# A helical minibinder for a sarcosine oxidase gamma subunit

The target was a Rhodobacterales protein of the sarcosine oxidase gamma subunit family, or possibly one domain of it.

Target sequence: MAEYRLTSEEFLNGYQAQFGPISLREISDICMVSMAVPLAEEQAVQKALKAGFGIDMPDIGQSQCAAPLDSRVLRMGLDQMFVLFPRAQNIGRAEQQIKTLMKSAVYTTDQSHNWVGLEISGPGCRSALERICPIDLHPERFAIDAVARTQMEHLGTIILCVDHETYWLFSASSSAKSFLHALETSIHNVQ

Starting binder, 64 residues: SEELRRMKEQEMEELRQEYDSREADIMEIFRAGDPAEGQKQLDELDKYFLMKLLAIQKKYPALQ

Backbone model:
Amino acid sequence: MAEYRLTSEEFLNGYQAQFGPISLREISDICMVSMAVPLAEEQAVQKALKAGFGIDMPDIGQSQCAAPLDSRVLRMGLDQMFVLFPRAQNIGRAEQQIKTLMKSAVYTTDQSHNWVGLEISGPGCRSALERICPIDLHPERFAIDAVARTQMEHLGTIILCVDHETYWLFSASSSAKSFLHALETSIHNVQ
Amino acid sequence: SEELRRMKEQEMEELRQEYDSREADIMEIFRAGDPAEGQKQLDELDKYFLMKLLAIQKKYPALQ
Repeated sequence: MAEYRLTSEEFLNGYQAQFGPISLREISDICMVSMAVPLAEEQAVQKALKAGFGIDMPDIGQSQCAAPLDSRVLRMGLDQMFVLFPRAQNIGRAEQQIKTLMKSAVYTTDQSHNWVGLEISGPGCRSALERICPIDLHPERFAIDAVARTQMEHLGTIILCVDHETYWLFSASSSAKSFLHALETSIHNVQ
Repeated sequence: SEELRRMKEQEMEELRQEYDSREADIMEIFRAGDPAEGQKQLDELDKYFLMKLLAIQKKYPALQ
């Protein structure tokens, strides 16, 4: 049983470091589930989101917090959404929990094993990110709740602004150490 | 408060342990070669435990 069960997603052993005012830590306490919108079913998915999460479908490039499961729904494309929610709010299979809450209006896949997450925060974190990311992260262009797919040092990356000078970054878990190294190097180069 | 957070965590852990036990029983149905019945019971389990989870969440609203 334990050997079947997916454990906490600590690809970097719970990494946490402080670089002057900039904090960098592994995000290991969340579940990530993709929701794919079936062809021509956007209205049904909007109704299911409203009923299950109490929110309207976010605009592309935006996320929205939702009270059920203390979750956040990210929309990265026309039919491409992720749900992030605390692992403490998960019972059983994460993708099935989301599918049940959405009354099966979406196709769900557990993404937690595919992505390593890092939180970077504090004064100067944006400058470090802009050294290695092509997205303009100025708050007027990338506000709180904004989300995008991009690249950082040739690694495909999801970037999400969760709060003032606070970003969540996700990249392929198979590249976790390279992803961390790229961020550490950029942080050092802006200090 | 921290006490309410600990109470919520305890209820969630108890619920999770019960889920794990019942899921293990259902997995024996799959091993016995009846995946349709196994899946049916797993779907019913997931619906039931989602209801219980959301009830715990409502019992412990966000703390100030």

The site on the target consisted mainly of a loop from A67 to D70, a stretch from R87 to R93 that includes the hydrophobic I91, and a helix face bearing Q96, Q97, T100 and L101. The binder met it with two helices.

Every structure and binding outcome described here was predicted by computation, and none was measured. Each variant was compared with its parent, the best design up to that point. Edits always refer to the binder.

## Contacts with the target's D70 loop and helix face

The first variant combined K8H and L50H. In helix 1, K8 had formed a salt bridge with target D70, while L50 in helix 2 had rested against target T100 and L101. The pair was predicted to make the binder far inferior to the parent and was dropped. No reliable pose emerged. Histidine is polar and mostly uncharged, so it may have replaced neither the charge of lysine nor the greasy surface of leucine.

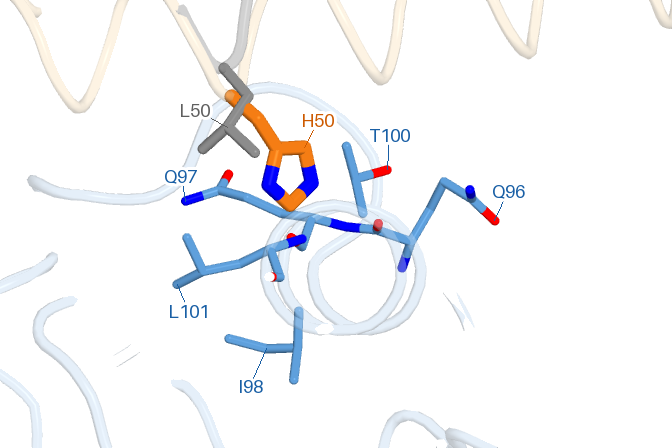
L50H laid onto the parent's pose near target Q97, T100 and L101, with the old side chain gray, the new one orange and target residues blue. These views use one predicted model apiece and draw its polar contacts as dashes; the discussion ignores those that don't recur across predictions.

D46T and Q57K came together in helix 2. D46 had leaned on target Q96, and Q57 had touched target P68 while hydrogen bonding to D70 and the backbone of A67 and L69. Predicted binding with these edits worsened, and the parent stayed. The complex could not be modelled with confidence. Lysine cannot accept hydrogen bonds as glutamine does, and threonine suits helices poorly, so either edit could have contributed.

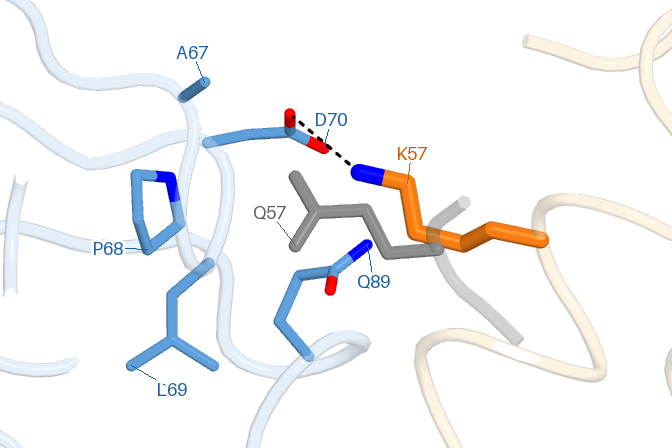
Q57K beside target A67 to D70 and Q89.

K8Y and Q57Y replaced the lysine and glutamine that both contacted target D70. Together they made computed binding much weaker and were discarded. The binder's placement was uncertain. Bulky rings may have fitted badly where flexible polar side chains had been, though their separate effects were unknown.

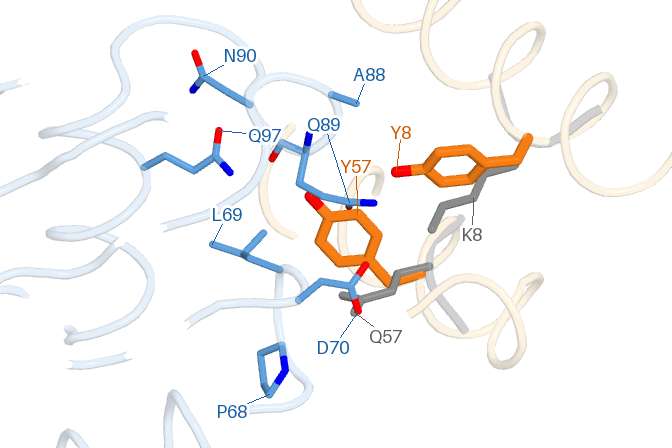
Q57Y and K8Y laid onto the parent's pose, near target P68 to D70 and A88 to N90.

P61R changed a proline near the end of helix 2 that had no consistent contact with the target. The P61R variant showed better predicted binding and became the parent. R61 hydrogen bonded to the backbone of target A67, and binder L54 now settled against target P68 and L69. Proline disrupts helical hydrogen bonding, so its removal may have steadied the helix end while arginine supplied the reach to the loop.

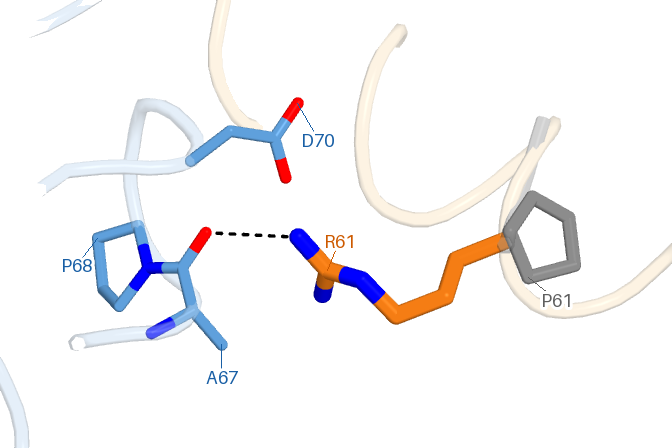
P61R with target A67, P68 and D70.

## The middle of helix 2, opposite target I91

F49A removed an aromatic ring that had touched target I91 in the starting design but had no persistent target contact in the parent. The computed outcome was positive for binding, and the edit was kept. A49 only grazed target I91, and binder L54 lost its contact with target L69, so the contacts did not explain the gain. Perhaps the ring had taken up room without contributing useful packing.

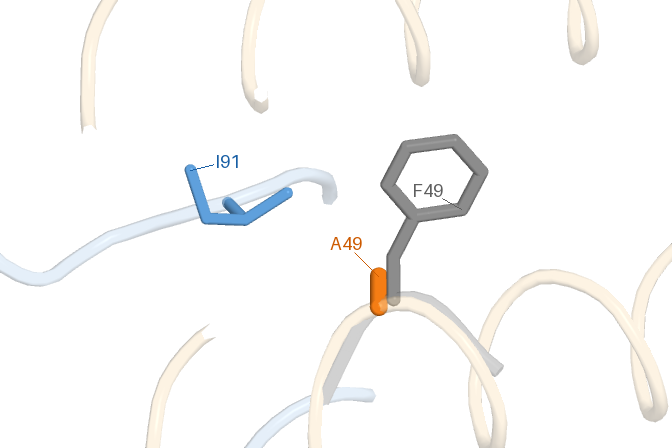
F49A next to target I91.

The next variant paired D46E with L53V. D46 had lain against target Q96, and L53 against target L69, Q89 and I91. The pair was predicted to make the binder superior to the parent, and both edits were carried forward. E46 still met target Q96, V53 retained only target I91, and binder L54 regained target L69. The smaller valine may have let the helix seat better, and glutamate favors helices more than aspartate does, but neither edit was tested alone.

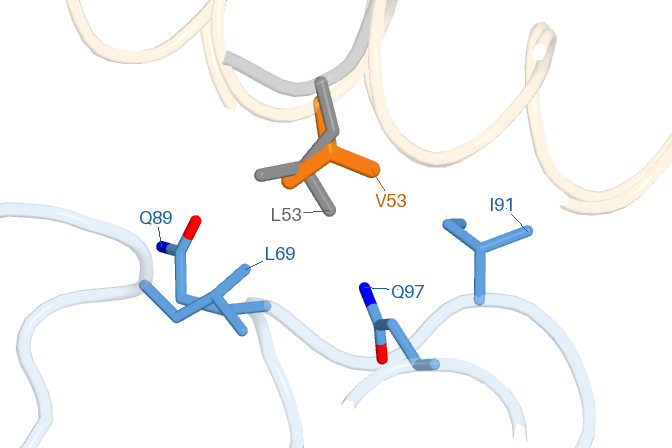
L53V among target L69, Q89, I91 and Q97.

## Helix 2 along the target's loop and helix face

Q57H altered a glutamine that, in this parent, lay against target L69 and Q89 and hydrogen bonded to D70, Q89 and the L69 backbone. Modelled binding with Q57H worsened sharply, and the edit was rejected. H57 bonded to target D70 and the A67 backbone but no longer engaged L69 or Q89, and binder R61 lost its hold on target A67. The rigid ring probably could not reproduce the geometry by which the amide linked two segments of the target.

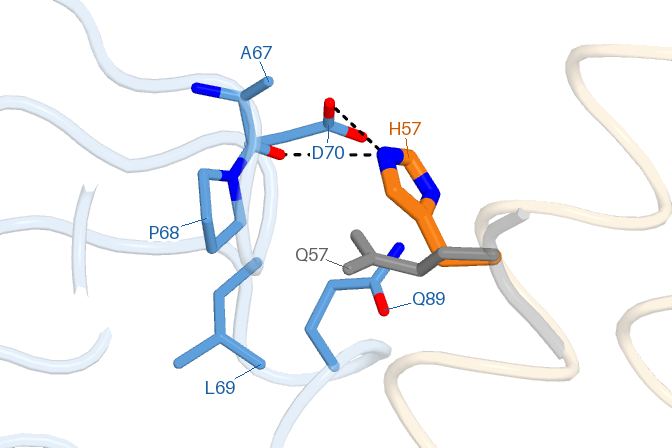
Q57H with target A67 to D70 and Q89.

Q57S shortened the same link to target L69, D70 and Q89. It made predicted binding weaker, so glutamine stayed. S57 kept only a hydrogen bond to target Q89. Elsewhere, binder K8 regained its salt bridge with target D70, and binder M12 came away from target I91. Serine was presumably too short to span the gap, although easier to accommodate than histidine.

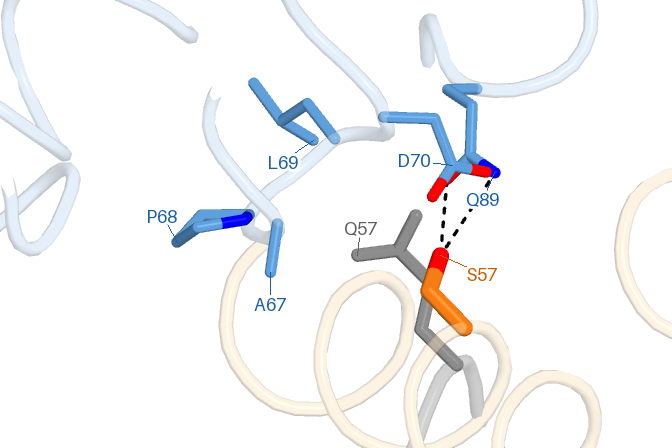
Q57S shown with target Q89 and the A67 to D70 loop.

L50I changed the branching of the leucine that sat on target T100 and L101. The L50I variant showed essentially unchanged binding in the prediction and was not adopted. I50 touched target L69, Q97 and L101, while binder E46 picked up target T100. An aliphatic side chain of the same size apparently served equally well with somewhat different neighbors.

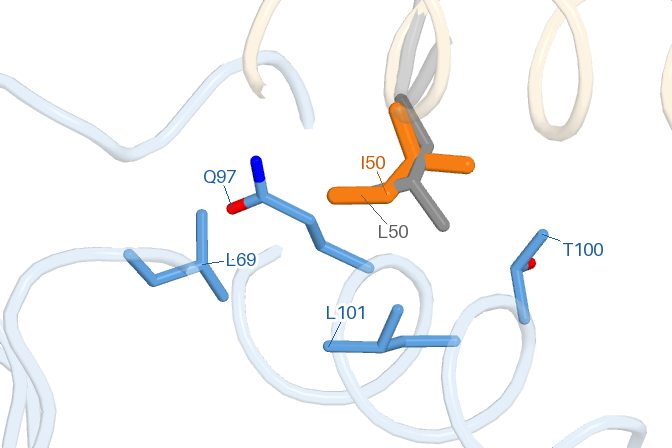
L50I among target L69, Q97, T100 and L101.

R61K replaced an arginine that touched target A67, hydrogen bonded to its backbone and formed a salt bridge with target D70. Against the parent, the computed outcome was about flat for binding, and arginine was retained. K61 merely brushed target A67, whose backbone now bonded to binder Q57. This suggested that the earlier gain at position 61 owed more to losing proline, or to gaining a positive charge, than to arginine's particular bonds.

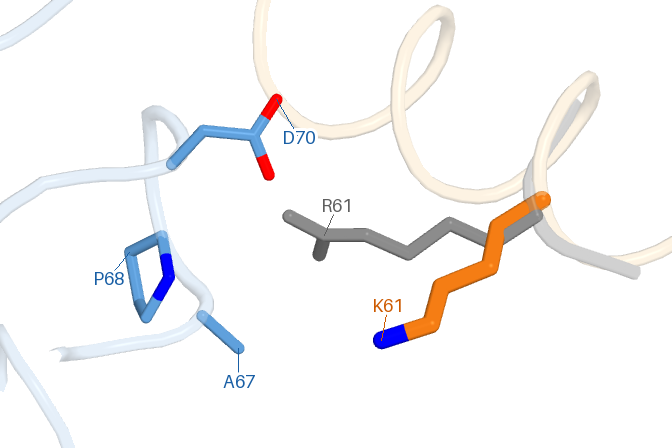
R61K beside target A67, P68 and D70.

L50F put an aromatic ring in place of the leucine on target T100 and L101. The edit was expected to leave the binder far inferior to the parent and was dropped. No dependable binding pose was found. Since isoleucine had been tolerated, the patch probably required a suitable size and shape as well as hydrophobicity.

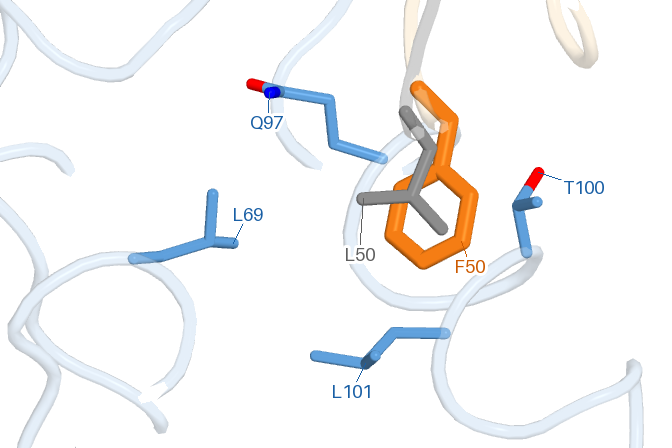
L50F with target L69, Q97, T100 and L101.

## The rim and the packing faces of both helices

K8S shortened a helix 1 lysine that, in this parent, only skimmed target D70 and Q89. Predicted binding with K8S roughly held, and the parent was kept. S8 made no lasting contact with the target, so the lysine seemed dispensable here. That cast suspicion on the partner edits of K8H and K8Y, though those variants came from a parent in which the K8 salt bridge was intact.

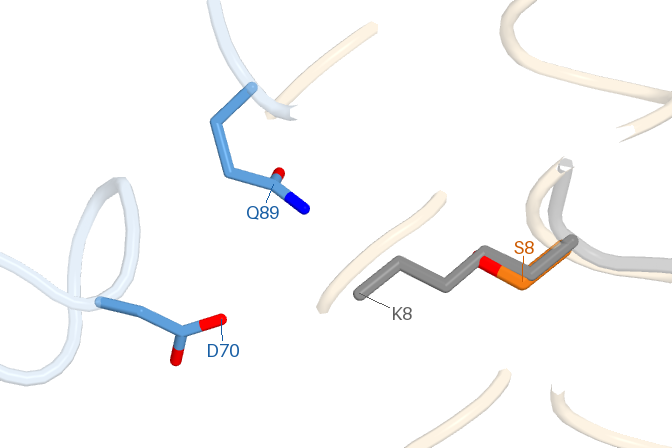
K8S near target D70 and Q89.

L54Q placed an amide where a helix 2 leucine had covered target P68 and L69. It made modelled binding much weaker and was set aside. The variant could not be placed confidently on the target. Proline and leucine side chains offer no hydrogen bonding partners, so burying glutamine against them would probably cost its hydration and return little.

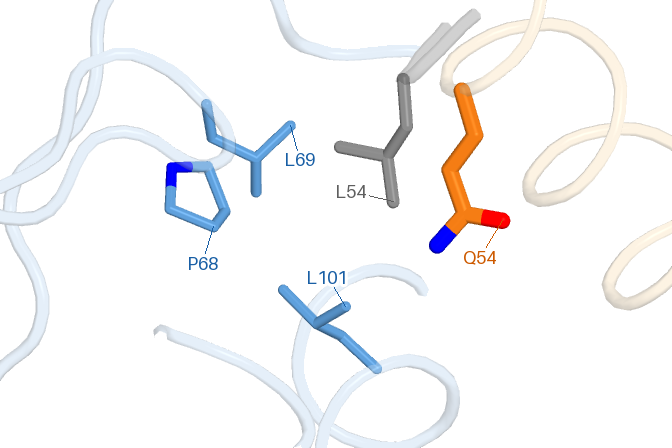
L54Q with target P68, L69 and L101.

R16F exchanged a helix 1 arginine that hydrogen bonded to the backbone of target A88 and lay along target I91. The R16F variant showed far poorer predicted binding and was not kept. Its pose was unresolved. Arginine offers both an aliphatic stem for packing and a tip that donates hydrogen bonds, and phenylalanine likely matched the first poorly while lacking the second.

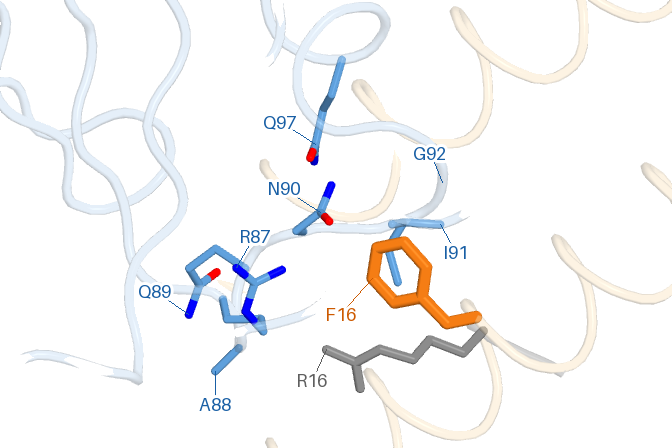
R16F laid onto the parent's pose, with target R87 to G92 and Q97.

L50R introduced a long, charged side chain at the leucine contacting target T100 and L101. The computed outcome was strongly negative for binding, and leucine stayed. There was no trustworthy pose from which to read new contacts. Both charge and bulk may have been unwelcome, in line with a patch where only leucine and isoleucine had fared well.

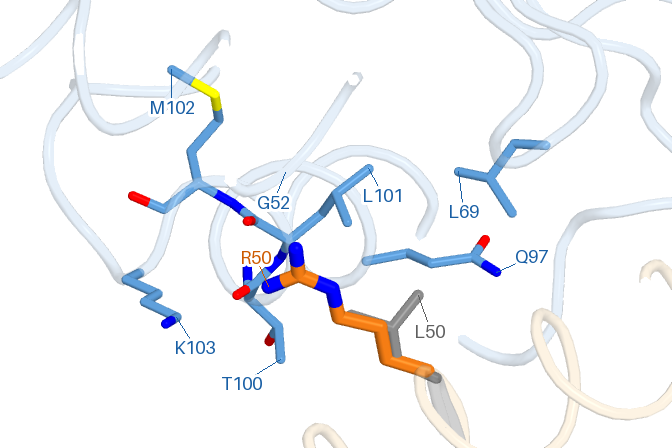
L50R laid onto the parent's pose, near target L69, Q97, T100 and L101.

## Helix 1 over target I91

M12W and R31M were made together. M12 had nestled against target Q89 and I91, whereas R31 had only a glancing contact with target M1. In predicted binding, the pair left the binder far inferior to the parent, and neither edit was kept. W12 touched target A88 as well as Q89 and I91, and M31 had no regular partner on the target. These contacts did not account for the loss. Crowding by tryptophan was plausible, but the removal of the R31 charge could also have mattered.

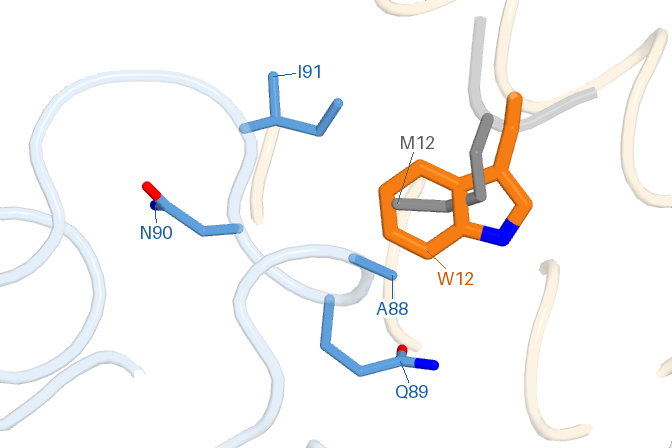
M12W beside target A88, Q89, N90 and I91.

L15F enlarged another residue that rested on target I91. Computed binding with L15F worsened greatly, and the parent stood. The model gave no convincing arrangement of the complex. Binder M12, L15, R16, Y19 and V53 had gathered around target I91 in the parent, and that cluster may have had no room for an additional rigid ring.

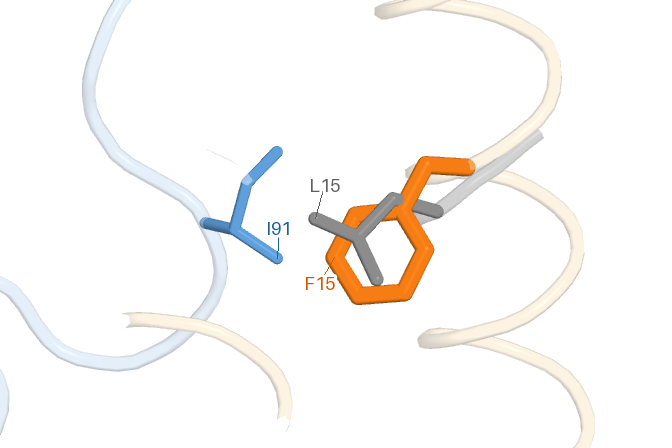
L15F next to target I91.

## The whole interface

The best design overall carried D46E, F49A, L53V and P61R. It was predicted to bind far better than the starting design, and its interface was modelled with confidence.

Final binder sequence: SEELRRMKEQEMEELRQEYDSREADIMEIFRAGDPAEGQKQLDELEKYALMKVLAIQKKYRALQ

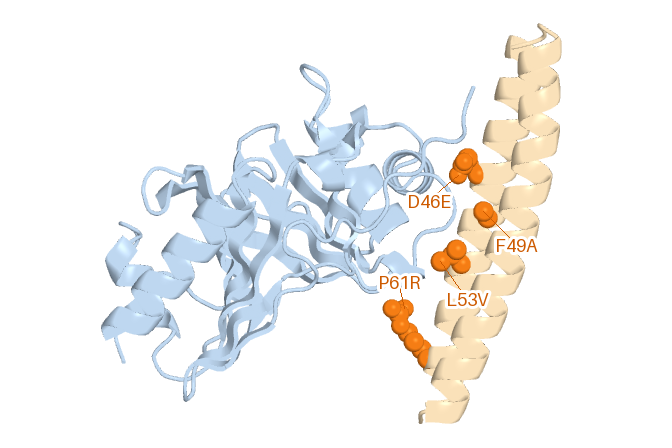
The whole final complex, with the target pale blue, the binder pale orange and the side chains that differ from the start as orange spheres.

The predictions favored a binder that enclosed target I91 without crowding it, using M12, L15, R16 and Y19 from helix 1 and V53 from helix 2. Leucine was preferred to phenylalanine at binder position 15, as was arginine, with its bond to the target backbone, at 16, and alanine at nearby 49. Valine at 53 and glutamate at 46 were supported only as a pair. Binder Y19 was never varied, nor were D20, which formed a salt bridge with target R5, and K47, which touched target T100.

Along helix 2, the predictions favored leucine or isoleucine at binder position 50 against target L101 and its neighbors, and leucine at 54 over target P68 and L69. Glutamine suited position 57, where its amide could link target L69, D70 and Q89. Position 61 did better with arginine than with proline and accepted lysine about equally, while position 8 tolerated serine. The changes to avoid, by these predictions, were aromatic rings at binder positions 15, 16 and 50, a charge at 50, a polar side chain at 54, and a ring or a much shorter side chain at 57.